# Nanobody mutations against the McjB C-terminal domain-containing protein

The target is the microcin J25-processing protein McjB C-terminal domain-containing protein from Gammaproteobacteria.

Target sequence: MSLWHEELELALLNLEDSKAGCDVMTYVISHILAKSDIPHQCRVGFVETVHSKTQINPHCWIELKNGWGIDLTLRRWLGDEDRWPHGVFRLSDYPQVQFWGTPLFAPKLDDEEINAMSDHLIETVKIPVCC

Starting nanobody, numbered sequentially along the chain: EVQLLESGGGLVQPGGSLRLSCAASGFTFSSAAMSWVRQAPGKGPEWVSGIDTKGGGTYYADSVKGRFTISRDNSKNTLYLQMNSLRAEDTAVYYCAREGLFGFENGKLYRGQGTLVTVSS

Backbone model:
């Protein structure tokens, strides 16, 4: 994990105490990234574990450039274990989990709507300047 | 029950072409956006292409833009992927997928069993 991705994760982890579902969380994070001009794609689909064939459907997450992903909600379903991805992670580092997704176009929301959707946790998030 | 059956895969040399088909049943095909997703050996799934319900809006991953063309025939409940200028990195199992709407409806993504494309000299 690069220094910038580590700092991004720390910033976004301020949101993990939210009770928002994966769709709302995805919209909130996408809004923050867009305001910082960070290229990303929201995804919707399903997540499947390779070994146990557990499927989480539907699920939402974010993909960054170069195979990185953002997910703050998957562990709510799979369990709070290090083998499951959480935060900002390289998808290839978690071959035991497969993210099957198609593009999800987040609605355009203003700052007031995003603040309300995040229970005002977004106010604590500061995105690091990219390397 | 949603059923998606991919076909048209095979072995092809670099620079070659293949056309994949997906027969759909168990849902109103003309009301569903559709996509192709692929999984290369030892790698995670990768979204390849998507198409809106009417076929006018088409979308592509950067890795396939200009080489692949998605299309659909709503009268035959069939989705297509024309793959040209194939490269070794296109080797994968290709899956047809019905795109889900998250948060407002069922929200589920369905995929078929896949068809294998091997690009090798």
């Amino acid at each position: 994990m690069s220094l910038w991705h580590e700092e991004l994760e720390l910033a976004l982890l301020n949101l993990e105490d939210s009770k928002a579902g994966c769709d709302v969380m995805t919209y909130v994070i996408s809004h923050i990234l867009a305001k910082s001009d960070i290229p990303h794609q929201c995804r919707v689909g399903f997540v499947e574990t390779v070994h146990s064939k557990t499927q989480i459907n539907p699920h939402c997450w974010i993909e960054l450039k170069n195979g990185w992903g953002i997910d703050l909600t998957l562990r709510r379903w799979l369990g709070d274990e290090d083998r499951w991805p959480h935060g900002v992670f390289r998808l290839s580092d978690y071959p035991q989990v497969q993210f099957w997704g198609t593009p999800l176009f987040a609605p355009k929301l203003d700052d007031e709507e995003i603040n309300a959707m995040s229970d005002h946790l977004i106010e604590t998030v500061k995105i690091p300047v990219c390397c | 029950e949603v059923q998606l059956l991919e076909s048209g895969g095979g072995l092809v040399q670099p620079g070659g072409s293949l056309r994949l088909s997906c027969a759909a049943s168990g849902f109103t095909f003309s009301s569903a956006a559709m996509s192709w997703v692929r999984q290369a050996p030892g790698k995670g799934p990768e979204w390849v292409s998507g198409i809106d319900t009417k076929g006018g809006g088409t979308y592509y991953a950067d890795s396939v833009k200009g080489r692949f063309t998605i299309s659909r025939d709503n009268s035959k409940n069939t989705l297509y992927l024309q793959m040209n200028s194939l490269r070794a990195e296109d080797t994968a199992v290709y899956y047809c997928a019905r795109e889900g709407l998250f948060g407002f409806e069922n929200g589920k993504l369905y995929r078929g069993q896949g068809t294998l494309v091997t690009v090798s000299s």

Every structure and outcome below is a computed prediction, and none comes from a binding measurement.

## Ala32 to Tyr

Mutating the binder's Ala32 to Tyr, in CDR1, improves the modelled interface greatly. Neither side chain keeps a steady contact with the target, so the contacts do not explain the gain. An indirect effect on the binder's loops is possible. This mutant becomes the working design.

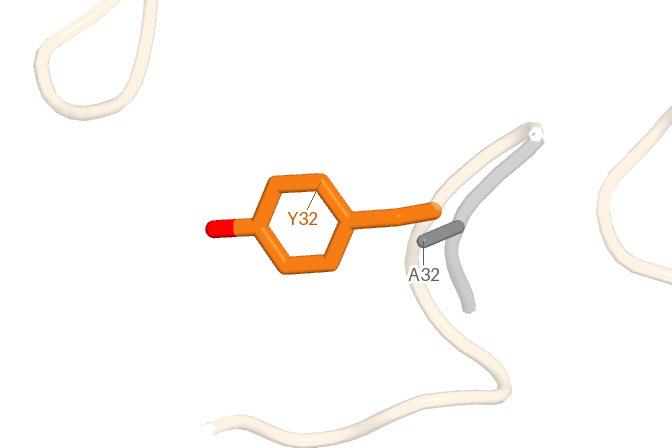
Ala32 to Tyr, with the old side chain gray and the new one orange; target residues, blue in the close-ups, are too distant to appear here. Throughout, dashed lines are the polar contacts of just the one model drawn; the text counts only contacts that most of the models share.

## Glu99 to Asp

Predicted affinity is much lower when CDR3's Glu99 becomes Asp, and the mutation is dropped. Both residues lie against target Thr102, but the binder shifts. Asp keeps the negative charge and is one methylene shorter, which suggests that reach matters here.

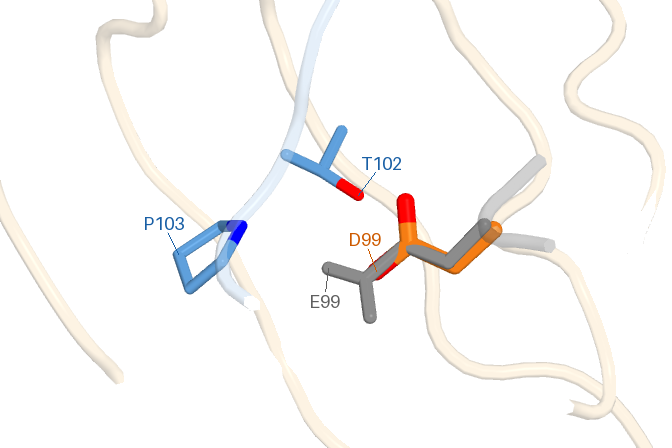
Glu99 to Asp, beside target Thr102 and Pro103.

## Glu99 to Ser

With Glu99 to Ser, the modelled interface deteriorates sharply. The binder adopts a different pose, in which Ser99 hydrogen-bonds to Asp23 on a target helix instead of touching Thr102. A small neutral side chain apparently cannot support the original arrangement, so Glu stays.

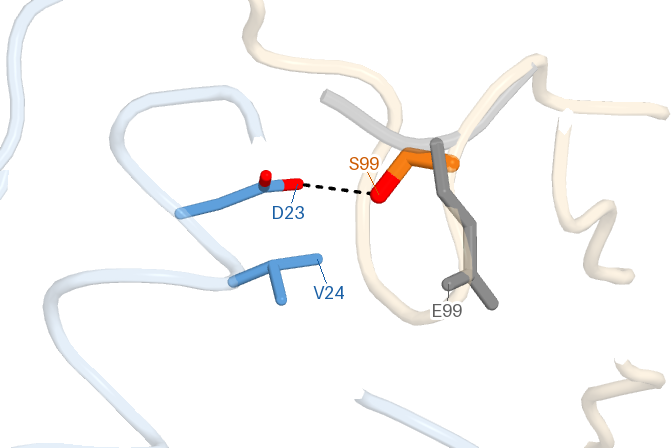
Glu99 to Ser near target Asp23 and Val24, with the old binder laid onto the new pose.

## Phe102 to Ser

Changing Phe102 to Ser in CDR3 gives far lower predicted affinity. The Phe ring nestles among target Cys22, Asp23, Val44, Pro58 and Cys60, whereas the mutant cannot be placed reliably on the target. Ser is probably too small and polar to cover this largely nonpolar patch, and Phe is retained.

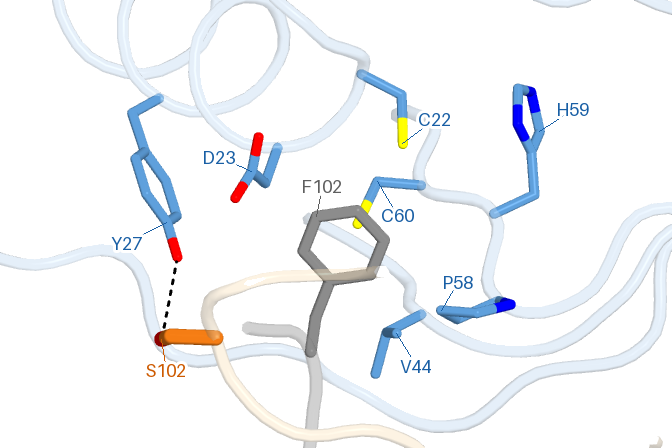
Phe102 to Ser, with target residues including Cys22, Asp23, Val44, Pro58 and Cys60.

## Lys108 to Phe

The modelled interface deteriorates on mutating Lys108 to Phe in CDR3, so Lys remains. Lys rests against Asn57 in a target loop. Phe keeps that contact and adds Pro58, while binder Trp47 gains a contact with target Arg43. These additions do not explain the loss, and they show that touching more of the target need not help.

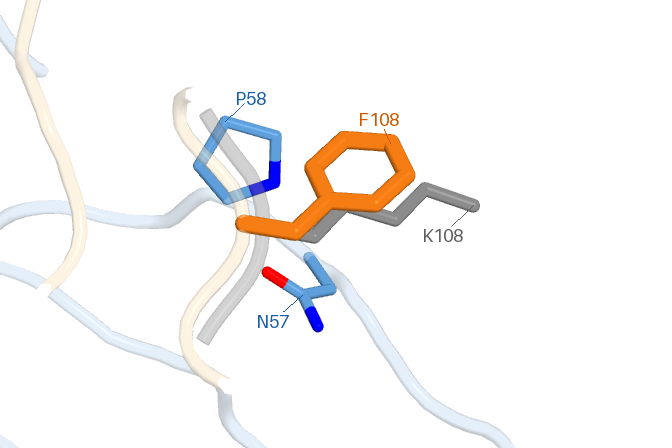
Lys108 to Phe, beside target Asn57 and Pro58.

## Ser35 to Leu

Ser35 to Leu, in CDR1, makes predicted affinity much lower and is not kept. Ser sits against target Thr102. Leu touches Val44 as well, but with the binder in a different pose. A likely reading is that the original arrangement has no room for the larger side chain.

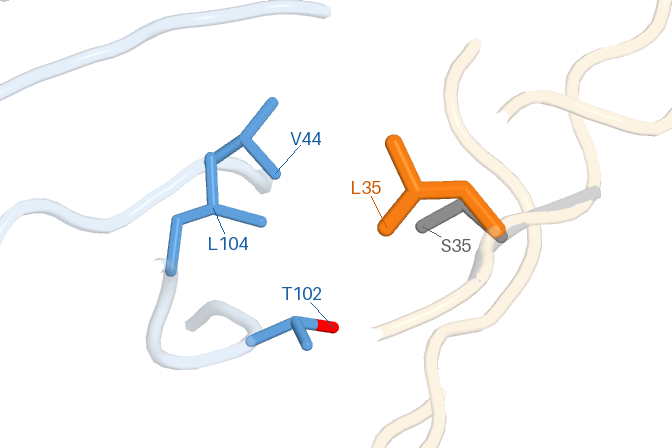
Ser35 to Leu near target Val44, Thr102 and Leu104, with the old binder laid onto the new pose.

## Leu109 to Asn

When CDR3's Leu109 becomes Asn, the modelled interface deteriorates severely. Leu covers target Gly45, Phe46 and Trp100, and its backbone hydrogen-bonds to Asn57. The mutant sits differently, and Asn109 holds no lasting contact. Since the side chains are similar in size, the loss of nonpolar character is a plausible cause. The working design is unchanged.

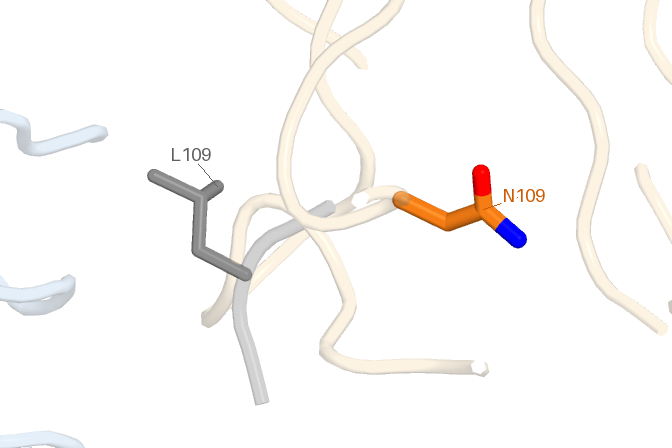
Leu109 to Asn, with the old binder laid onto the new pose and no target residue near enough to draw.

## Phe102 to Leu

Predicted affinity is about the same after Phe102 to Leu. Leu preserves the contacts with target Val44, Pro58 and Cys60, gives up Cys22 and Asp23, and picks up Leu104. This patch seems to need a sizeable hydrophobic group, though not necessarily an aromatic one. With no clear gain, the working design keeps Phe.

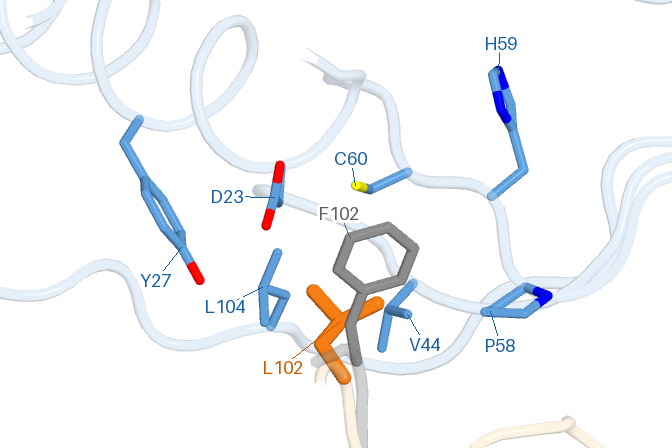
Phe102 to Leu, among target residues including Val44, Pro58, Cys60 and Leu104.

## Glu99 to Tyr

Glu99 to Tyr leaves predicted affinity far lower and is discarded. Where Glu lay against target Thr102, the mutant has no dependable placement at all. The ring may be too bulky, or the lost charge may matter; with Asp and Ser also faring poorly, both size and chemistry appear constrained.

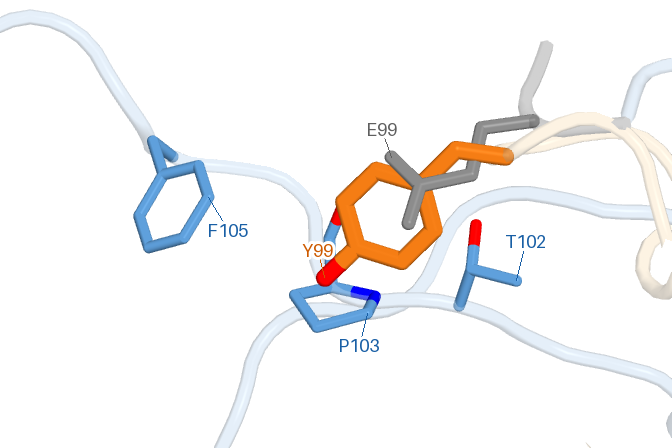
Glu99 to Tyr near target Thr102, Pro103 and Phe105, with the mutant laid onto the earlier design's pose.

## Gly100 to Asp

Mutating Gly100 to Asp in CDR3 causes the modelled interface to deteriorate, so Gly stays. Gly only grazes target Val44, and Asp finds no stable partner. So small a contact explains little, but the loop may rely on the backbone freedom of glycine.

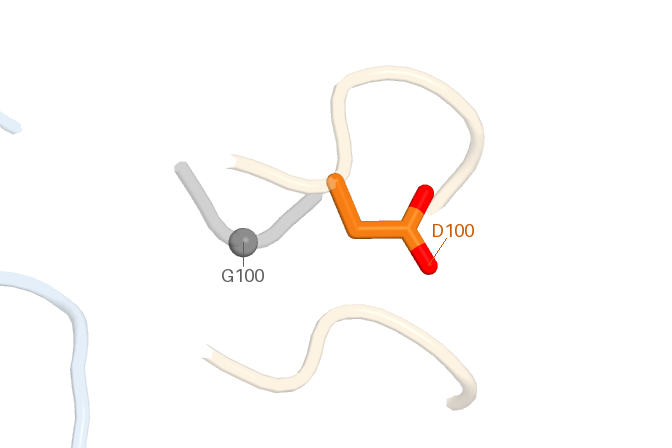
Gly100 to Asp, with no target residue close enough to show.

## Leu109 to Ile

Predicted affinity is much lower with Leu109 to Ile, and the mutant is set aside. Ile retains target Gly45, Phe46 and the backbone hydrogen bond to Asn57, but loses Trp100 and gains nothing in return. Ile branches closer to the backbone than Leu, so shape seems to matter as well as hydrophobicity.

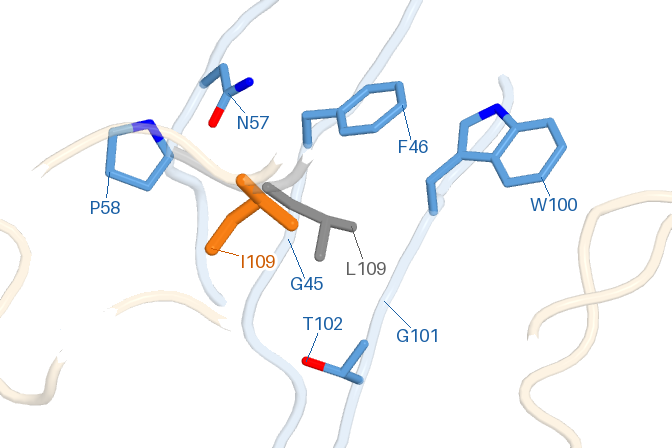
Leu109 to Ile, with target residues including Gly45, Phe46, Asn57 and Trp100.

## Leu109 to Phe

Predicted affinity is higher with Leu109 to Phe. Like Ile, Phe loses target Trp100 while keeping Gly45, Phe46 and the backbone bond to Asn57, but it also reaches Val44, Pro58 and Thr102. The broad ring probably fills the space between the target's strands and loop more fully. The working design now carries Tyr32 and Phe109.

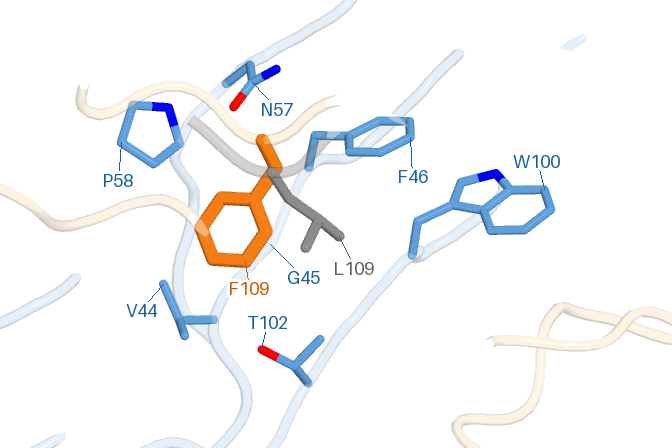
Leu109 to Phe, with target residues including Val44, Gly45, Phe46, Asn57, Pro58 and Thr102.

## Phe109 to Gln

The modelled interface deteriorates greatly with Phe109 to Gln. Phe spans the surface around target Val44, Phe46 and Pro58, while the Gln mutant settles into no trustworthy pose. As with Asn, a polar amide seems a poor match for this nonpolar site, and Phe remains.

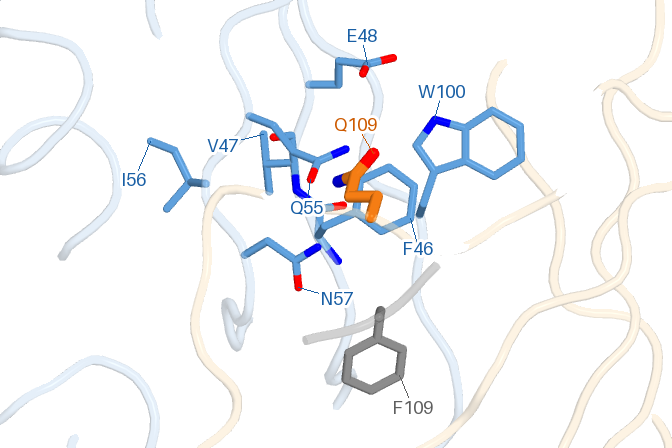
Phe109 to Gln, laid onto the earlier design's pose, near target residues including Phe46, Glu48, Asn57 and Trp100.

## Ser35 to Gly

Trimming Ser35 to Gly results in far lower predicted affinity, so Ser is kept. In the working design Ser only brushes target Thr102, and Gly loses even that. This hardly accounts for so large an effect. Ser may instead support the binder's local structure, in a space that Gly underfills and Leu overfills.

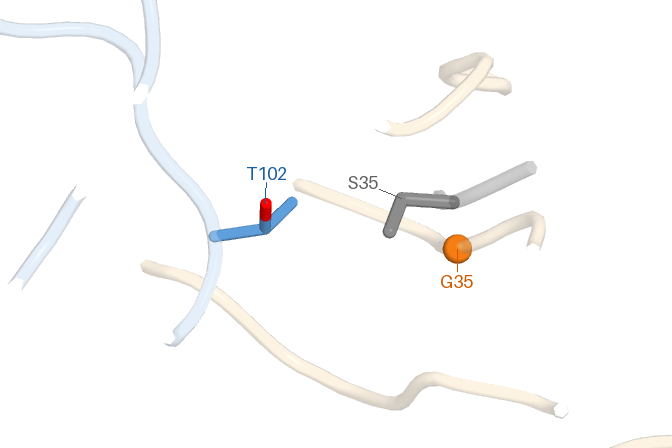
Ser35 to Gly, beside target Thr102.

## Gly57 to Ser

In the binder's CDR2, Gly57 to Ser leaves the modelled interface essentially unchanged. Neither residue makes persistent contact with the target, which is consistent with a neutral result. The mutation is not carried forward.

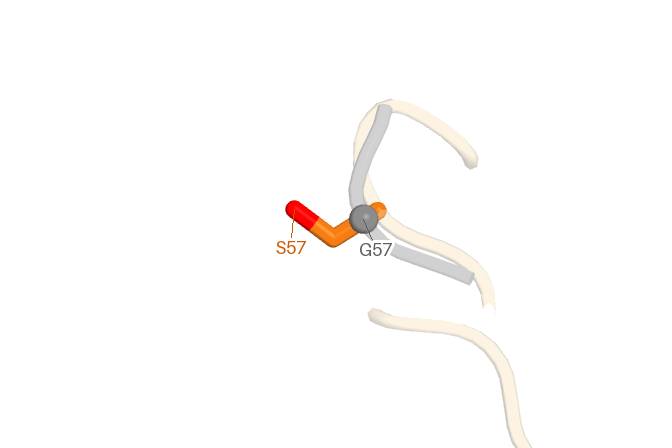
Gly57 to Ser, with no target residue within drawing distance.

## Lys108 to Leu

After Lys108 to Leu, predicted affinity holds roughly level, and Lys is retained. Both side chains lean on target Asn57. The positive charge therefore seems dispensable, and the poorer result with Phe suggests that an aliphatic chain fits better than a rigid ring.

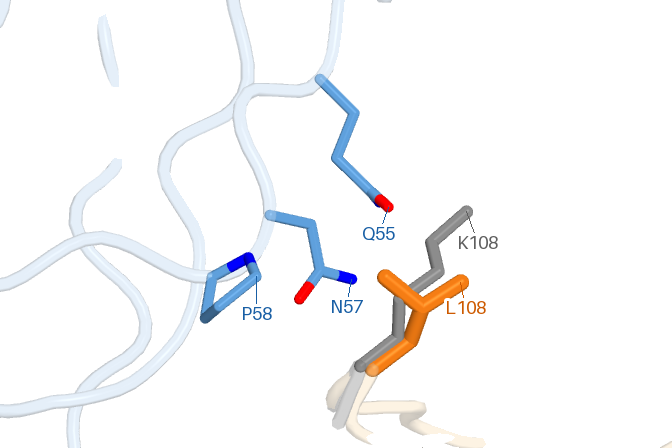
Lys108 to Leu, beside target Gln55, Asn57 and Pro58.

## The final design

The best design in the series combines Ala32 to Tyr with Leu109 to Phe. Its predicted affinity is much higher than that of the starting nanobody, although confidence in the modelled interface is only moderate.

Final sequence: EVQLLESGGGLVQPGGSLRLSCAASGFTFSSYAMSWVRQAPGKGPEWVSGIDTKGGGTYYADSVKGRFTISRDNSKNTLYLQMNSLRAEDTAVYYCAREGLFGFENGKFYRGQGTLVTVSS

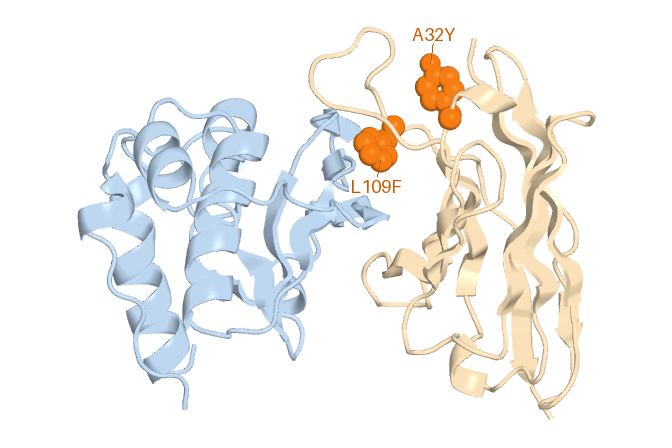
The whole final complex, with the target pale blue, the binder pale orange, and the changed side chains Tyr32 and Phe109 as orange spheres.

## What this target wants from a binder

The predictions favor large hydrophobic side chains at CDR3 positions 102 and 109. At 102, Phe or Leu covers the patch around target Val44, Pro58 and Cys60. At 109, Phe does best of the residues tried, lying across target Val44 to Phe46 while its backbone bonds to Asn57.

The modelled interface also draws on the binder's framework. Val37, Gln39, Pro45, Tyr95 and Arg111 gather around target Trp100, Trp47 meets target Thr102 and Pro103, and Arg111 forms a salt bridge with target Glu48. No mutant tests these positions, so their preferences remain open.

Near target Thr102, the predictions favor keeping binder Glu99 and Ser35. They also prefer Gly at 100, Lys or Leu at 108, and Tyr at 32 despite its lack of a steady contact. They disfavor Ser at 102, polar amides or Ile at 109, Phe at 108, Asp at 100, and both the smaller and the larger replacements tried at 35 and 99.